The binder covers a patch of a helix-turn-helix domain-containing protein where a helix runs through a short loop into the next helix. Hydrophobic side chains lie along this surface, with charged ones, mostly arginines, on either side.

The target sequence is: MFRNIRTKVATIPANNLRYYRIMKLMTQRELAKASGVSQVTISFTETMQSEPMGLTKQKLARALKVAPEKIFPPRGRGK

The starting design, a 78-residue minibinder, is: DDDDDDDLEDKVIKLIKALRSKKTTLKQFKKQLKKVKKKNPPFGDIIYDAFLDFLKKNGSKATAEEFQKFFLEVWFKN

Predicted starting complex, target first:
């Protein structure tokens, strides 16, 4: 089944981590190795089960070579 | 390798990556994607049909980067 990872509004804000990871052709395992962030944390972040800490956001952004605000947009900016 | 239990997403990413790095040809990519299709109904069918549609529209000039963009639209719409 395609997972519909479009935003479900809950307590955890939507993010674009899965989009940029797939855009860069990285598996979750590859991103974990490149970023030093666990695969479980990556999975929970992409499915909005947890919100990562700022250091974690920076590690993911650095590994993906994408600005962190593109992956984790500020709340209320939408665009 | 022995990763037949890999997520459908992981298998497709690995195949696209091989195509972009020219470690496989479009013919071989199609063959391998068909195998992924058979092991993952019905979602493998959606991905395989998207690839075939992409080939119809772009022909032999299709690039892996163009397919990747098309694939992202299919993946995130469904």
């Amino acid at each position: 089944m395609f997972r519909n990872i479009r935003t479900k509004v809950a307590t955890i804000p939507a993010n674009n981590l899965r989009y940029y990871r797939i855009m860069k052709l990285m598996t979750q395992r590859e991103l974990a190795k490149a970023s030093g962030v666990s695969q479980v944390t990556i999975s929970f972040t992409e499915t909005m089960q947890s919100e990562p800490m700022g250091l974690t956001k920076q590690k993911l952004a650095r590994a993906l070579k994408v600005a962190p605000e593109k992956i984790f947009p500020p709340r209320g900016r939408g665009k | 390798d022995d990763d037949d239990d890999d997520d459908l997403e992981d298998k497709v990413i690995k195949l696209i990556k091989a195509l972009r790095s020219k470690k496989t040809t479009l013919k071989q990519f199609k063959k391998q994607l068909k195998k992924v299709k058979k092991k993952n109904p019905p979602f493998g069918d959606i991905i395989y049909d998207a690839f075939l549609d992409f080939l119809k529209k772009n022909g032999s000039k299709a690039t892996a980067e163009e397919f990747q963009k098309f694939f992202l639209e299919v993946w995130f719409k469904n």

Every structure and outcome here comes from computation, and none from measurement.

On the binder's first helix, E9 forms salt bridges with target R18 and R21, while D10 and K14 rest against target T27. Binder I13 lies across target L25, M26 and T27, and binder I16 meets target L25. Binder K17 packs against target L25, hydrogen bonds to its backbone and pairs with target E30. From the fourth helix, binder Q68, L72, W75 and F76 cover target R18, Y19, I22, M23 and L25.

Each variant is made by editing the best binder so far, called the template.

## Positions 6 and 10

What follows from D to H at position 6 and D to E at position 10? Predicted binding is about the same. The longer E10 keeps the contact with target T27 and reaches a salt bridge with target R29, while H6 only grazes target Q28 and Q39. These contacts bring no net gain, and the starting design remains the template.

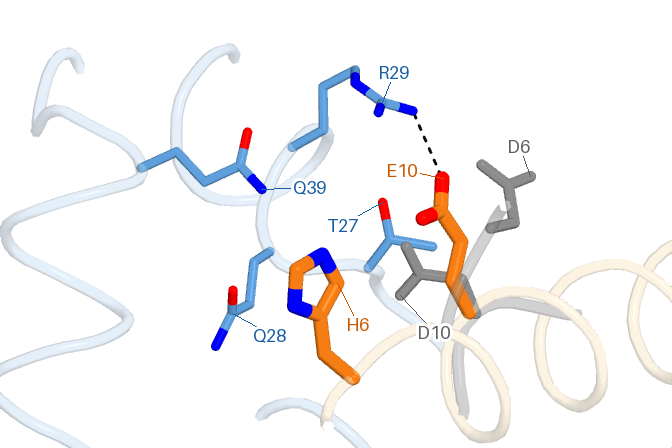
D to E at position 10 and D to H at position 6, with old side chains gray, new ones orange, and target T27, Q28, R29 and Q39 blue. The close-ups each come from a single predicted structure, whose polar contacts are dashed; the text follows the consensus of the predictions, so the two can differ.

## Positions 47, 72 and 78

How about I to V at position 47, L to M at position 72 and N to R at position 78? The prediction hardly moves, and the template stays. Flexible M72 touches target I22 and M23 as leucine did, and adds target Y19, so one hydrophobic side chain seems to stand in for another. Binder positions 47 and 78 make no lasting target contact before or after.

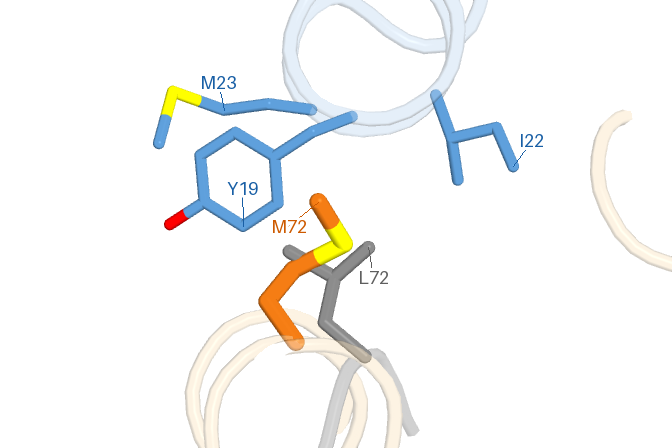
L to M at position 72, beside target Y19, I22 and M23.

## Position 10

What does D to E at position 10 do alone? The variant is predicted to bind about as well as the template and is not kept. E10 rests on target T27 just as aspartate did, and this model shows no salt bridge to target R29.

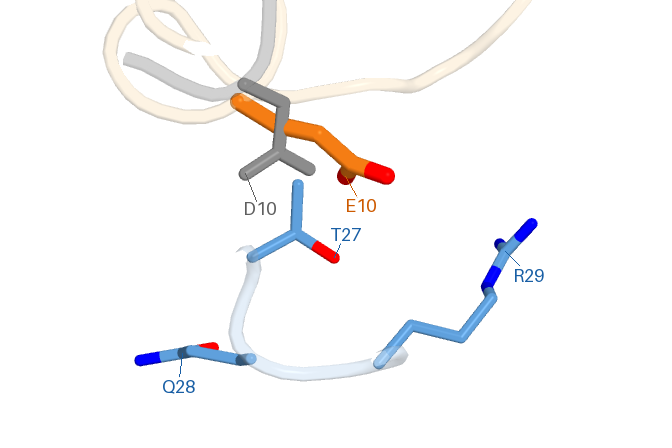
D to E at position 10, with target T27, Q28 and R29.

## Positions 9, 20 and 43

What happens with E to L at position 9, R to I at position 20 and F to R at position 43? Predicted binding stays level, so the edits are dropped. L9 packs against target R18 and I22 but cannot form glutamate's salt bridges. Elsewhere, binder D6 gains a salt bridge to target R18 and a hydrogen bond to target Q28, which may compensate. Binder position 20 still only brushes target L25, and position 43 has no stable contact either way.

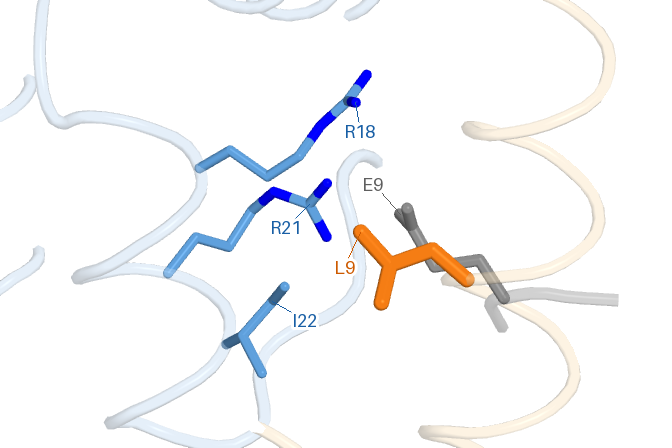
E to L at position 9, near target R18, R21 and I22.

## Positions 47, 68 and 78

Do I to S at position 47, Q to I at position 68 and N to F at position 78 make a difference? They make little to predicted binding, and the template stands. I68 still packs against target L25 but lacks the amide that hydrogen bonded to the backbone of target M23, which suggests that this bond is dispensable. Neither S47 nor F78 settles against the target.

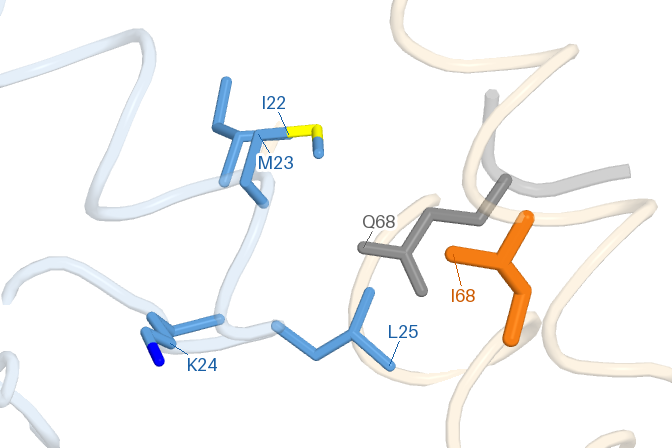
Q to I at position 68, with target I22, M23, K24 and L25.

## Positions 47 and 72

Where do I to N at position 47 and L to I at position 72 lead? This variant is predicted to bind worse and is set aside. L72 lay against target I22 and M23, whereas I47, in the third helix, had no steady partner on the target. The variant cannot be placed reliably, so its contacts offer no explanation. Asparagine is a poor helix former and might unsettle the binder, but the two edits are not separated.

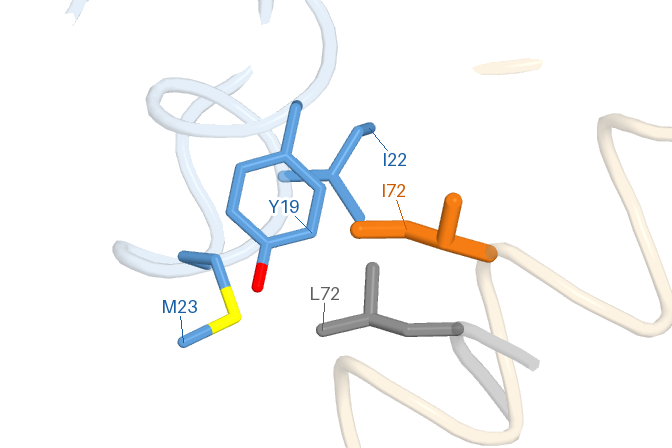
L to I at position 72, near target Y19, I22 and M23.

## Positions 10, 16 and 17

What comes of D to N at position 10, I to P at position 16 and K to I at position 17? Predicted binding is worse, and the template is retained. The old residues touched target T27, L25 and E30, and no dependable arrangement emerges for the new ones. Proline could distort the first helix, and isoleucine cannot supply lysine's hydrogen bond or salt bridge. Either might contribute, as might the lost charge at position 10.

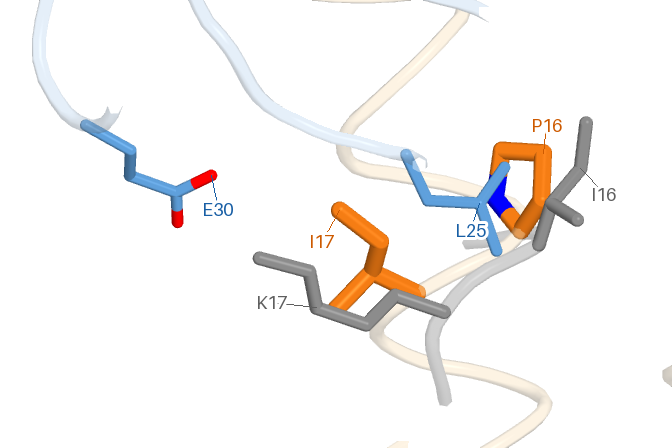
K to I at position 17 and I to P at position 16, with target L25 and E30.

## Positions 72, 75 and 76

How does the binder fare with L to A at position 72, W to L at position 75 and F to L at position 76? It is predicted to bind better and becomes the template. A72 still touches target I22 and M23. L75 keeps target I22 and trades tryptophan's packing against target R18 for a backbone hydrogen bond to it. L76 retains target Y19 and I22 and adds R18. Smaller side chains may let the fourth helix sit more snugly, though no single edit can be credited.

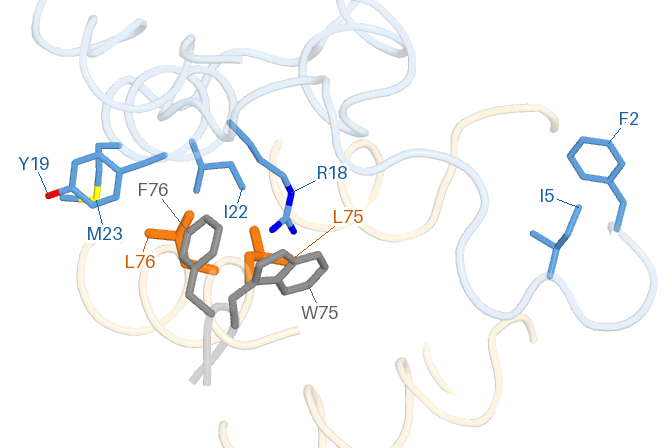
F to L at position 76 and W to L at position 75, with target F2, I5, R18, Y19, I22 and M23.

## Position 10 again

What does D to E at position 10 do on this template? Now it is predicted to bind better, and E10 is carried forward. Aspartate only rested against target T27, while glutamate, one carbon longer, also forms a salt bridge with target R29. The same edit was neutral in the starting design, so its value appears to depend on the edited fourth helix.

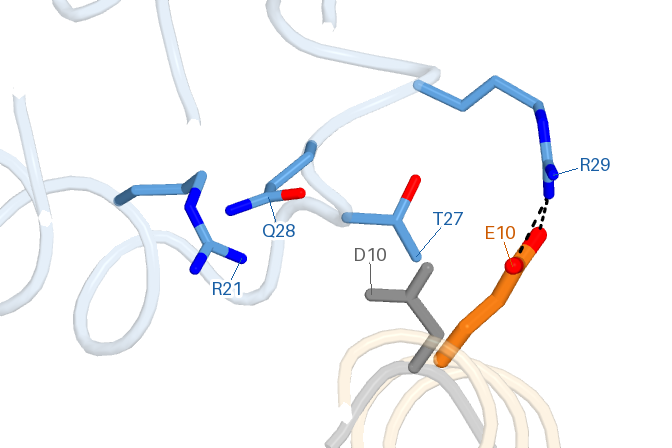
D to E at position 10, beside target R21, T27, Q28 and R29.

## Positions 10 and 72

What about E to Q at position 10 with A to Y at position 72? The pair is predicted to bind far worse and is discarded. In the template, E10 pairs with target R29, and A72 only skims target I22 and M23. The variant has no trustworthy placement, so any reason is tentative: glutamine lacks the charge for the salt bridge, and tyrosine's ring may be too bulky here.

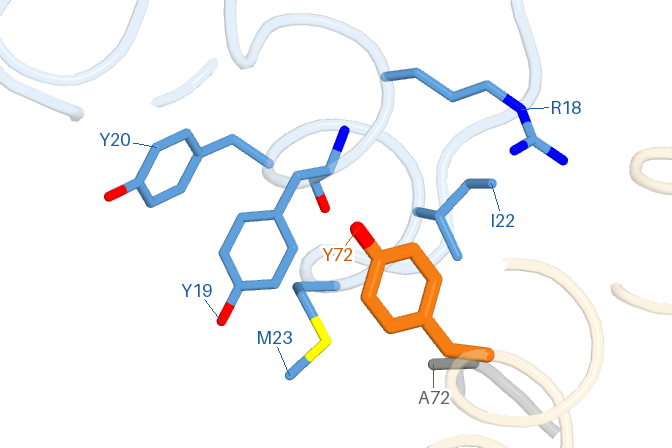
A to Y at position 72 in an overlay of the two designs, with target R18, Y19, Y20, I22 and M23.

## Positions 14 and 72

How do K to L at position 14 and A to I at position 72 play out? Together they give better predicted binding and a new template. K14 held a positive charge near target R29, and L14 removes that likely repulsion while packing against target T27. I72 packs against target M23 and L25, where alanine made only glancing contact with target I22 and M23. Binder E10 also gains packing against target R29. Isoleucine at 72 appeared earlier in a variant that fared worse, a reminder that a combined result is no verdict on each edit.

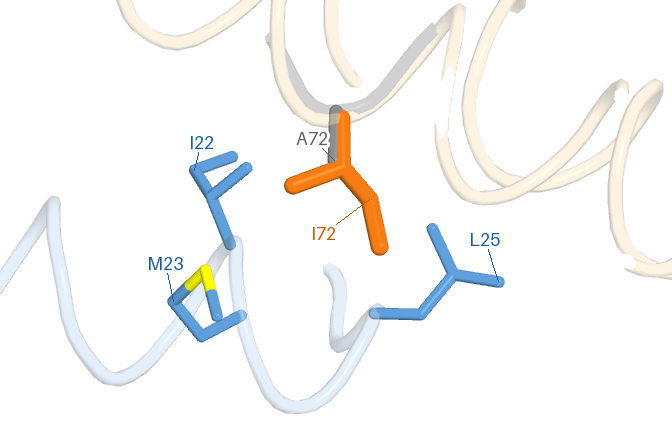
A to I at position 72 in an overlay of the two designs, with target I22, M23 and L25.

## Positions 13, 17 and 20

What is the effect of I to V at position 13, K to D at position 17 and R to W at position 20? Far worse binding is predicted, and none is kept. I13 spanned target L25, M26 and T27, K17 held target L25 and E30, and R20 just brushed target L25. No reliable complex shows what replaces these contacts. Aspartate would bring a negative charge toward target E30, a plausible cost, but the shorter valine and bulky tryptophan may matter too.

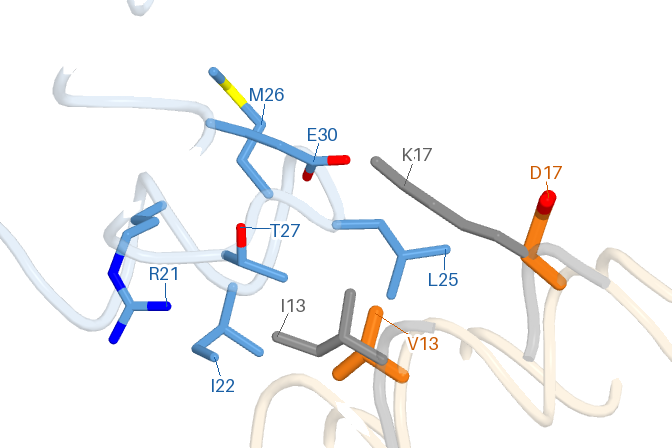
I to V at position 13 and K to D at position 17 in an overlay, with target R21, I22, L25, M26, T27 and E30.

## Positions 6, 22 and 45

Does anything shift with D to H at position 6, K to G at position 22 and D to G at position 45? Predicted binding is essentially unchanged, and the template stays. H6 lightly touches target Q28, Q39 and S43, where aspartate had no lasting contact. Binder positions 22, in a loop, and 45, in the third helix, engage the target in neither design.

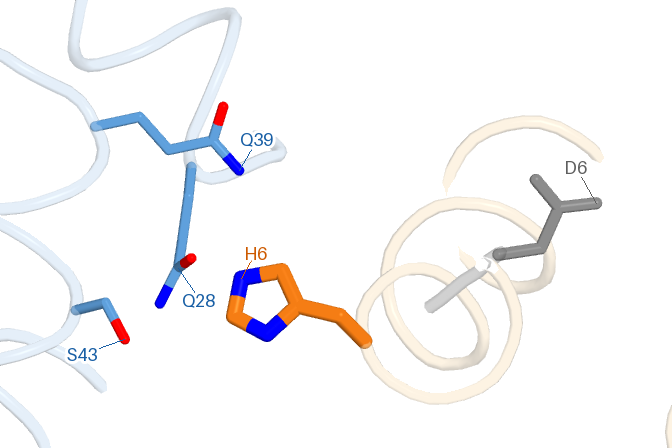
D to H at position 6 in an overlay, with target Q28, Q39 and S43.

## Position 50

And A to S at position 50? The variant is predicted to bind much like the template and is not adopted. Neither residue has a stable target contact from this third-helix position, and the added hydroxyl appears to be tolerated.

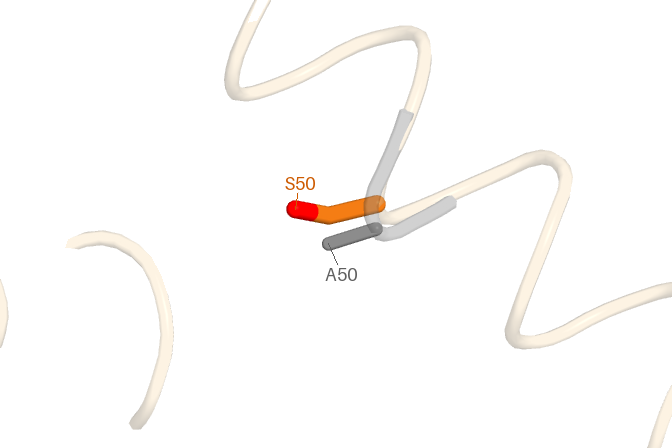
A to S at position 50, with no target residue near enough to draw.

## Positions 8, 16 and 68

What results from L to F at position 8, I to V at position 16 and Q to I at position 68? The design is predicted to bind worse, so the template holds. V16 and I68 both keep contact with target L25, and position 8 has no steady contact in either design. The losses lie elsewhere, as binder E9 stops packing against target I22 and binder E10 against target R29. The first helix may have shifted, though the edit responsible is unclear.

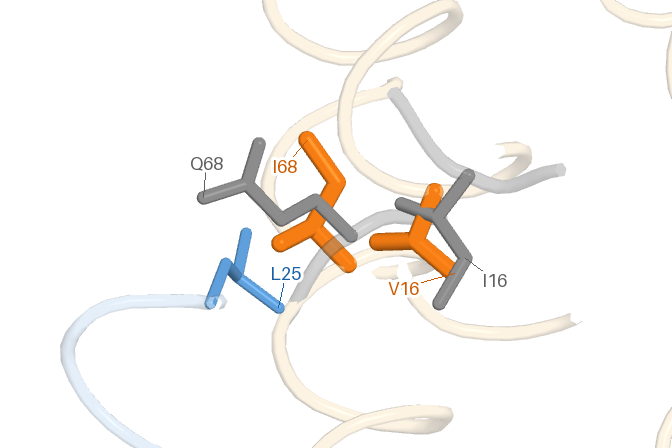
I to V at position 16 and Q to I at position 68, beside target L25.

## Positions 10, 17 and 75

How do E to M at position 10, K to R at position 17 and L to F at position 75 turn out? Predicted binding is far worse, and the edits are left behind. M10 keeps target T27 but loses the packing and salt bridge with target R29. F75 keeps target I22 but loses the backbone hydrogen bond to target R18. Binder I13 also comes away from target M26, and binder L14 from target T27. R17 reproduces lysine's contacts, so the other edits look likelier causes, though none is tested alone.

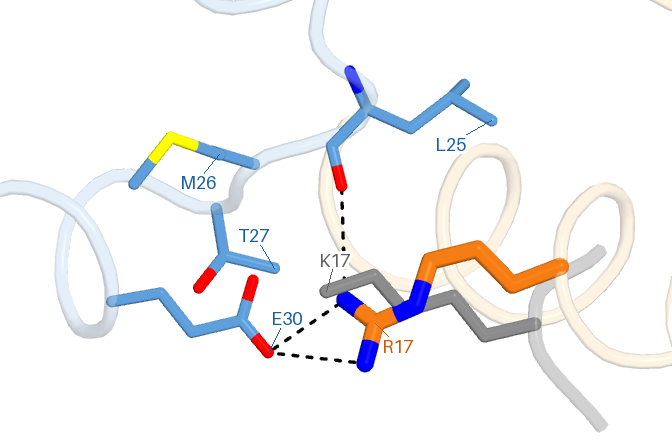
K to R at position 17, with target L25, M26, T27 and E30.

## Positions 9 and 17

What do E to W at position 9 and K to S at position 17 bring? This variant is predicted to bind far worse and is dropped. E9 paired with target R18 and R21, and K17 with target E30. The variant's position on the target is uncertain, but neither new residue is charged, so losing salt bridges at both positions is a reasonable explanation.

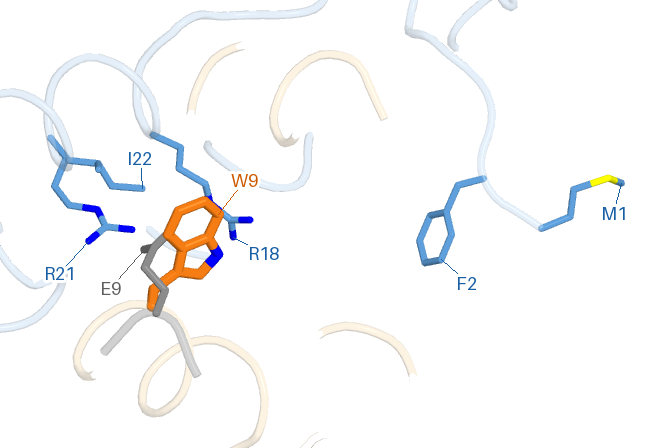
E to W at position 9, near target M1, F2, R18, R21 and I22.

## Positions 3, 11, 26 and 27

What happens with D to I at position 3, K to R at position 11, L to T at position 26 and K to A at position 27? The variant is predicted to bind better and takes over as the template. None of these positions has a steady target contact before or after. Elsewhere, binder D6 gains a hydrogen bond to target S43, and binder E9 loses its packing against target I22. The contacts do not clearly explain the gain, which may be indirect.

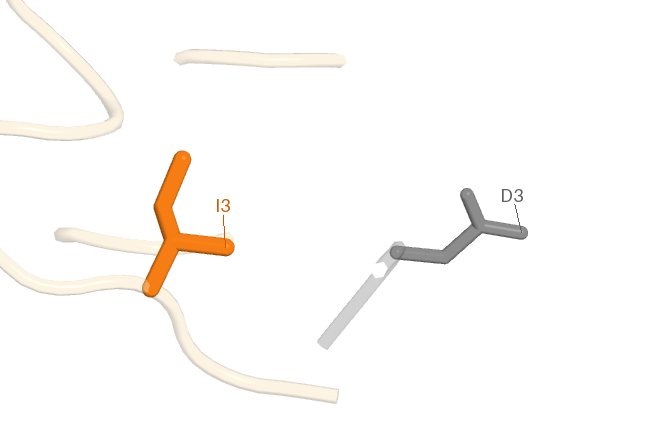
D to I at position 3 in an overlay, with no target residue near enough to draw.

## The resulting design

That last template is the best design overall, and is predicted to bind far better than the start, with a confidently modelled interface.

Its sequence is: DDIDDDDLEERVILLIKALRSKKTTTAQFKKQLKKVKKKNPPFGDIIYDAFLDFLKKNGSKATAEEFQKFFIEVLLKN

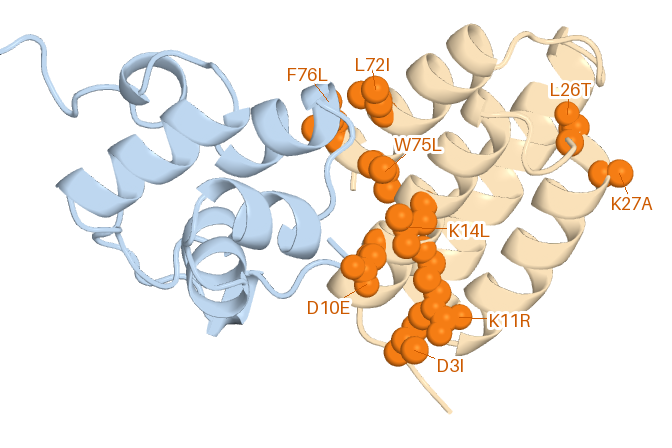
The whole final complex, with the target pale blue, the binder pale orange and side chains that differ from the start as orange spheres.

The predictions favor a first helix with a hydrophobic center and complementary charges on either side. Binder I13, L14 and I16 cover the target loop from L25 to T27. Binder E9 pairs with target R3, R18 and R21, and binder E10 has the length to reach target R29. A long, positive side chain at binder position 17, here lysine, meets both target E30 and the backbone of target L25. In the final model, binder D6 also engages target R3 and S43, while binder D5, F43, I46 and N78 gather around target F2.

On the fourth helix, the predictions favor moderately sized aliphatic side chains. Binder I72, L75 and L76 cover target Y19, I22 and L25, with a backbone hydrogen bond from position 75 to target R18, and binder Q68 adds packing against target L25.

The cautions come from combined edits and are less certain. The predictions weigh against removing the charge at binder position 10, removing or reversing it at 17, putting proline in the first helix, keeping a positive charge at 14 beside target R29, and placing large aromatic rings at 72 or 75.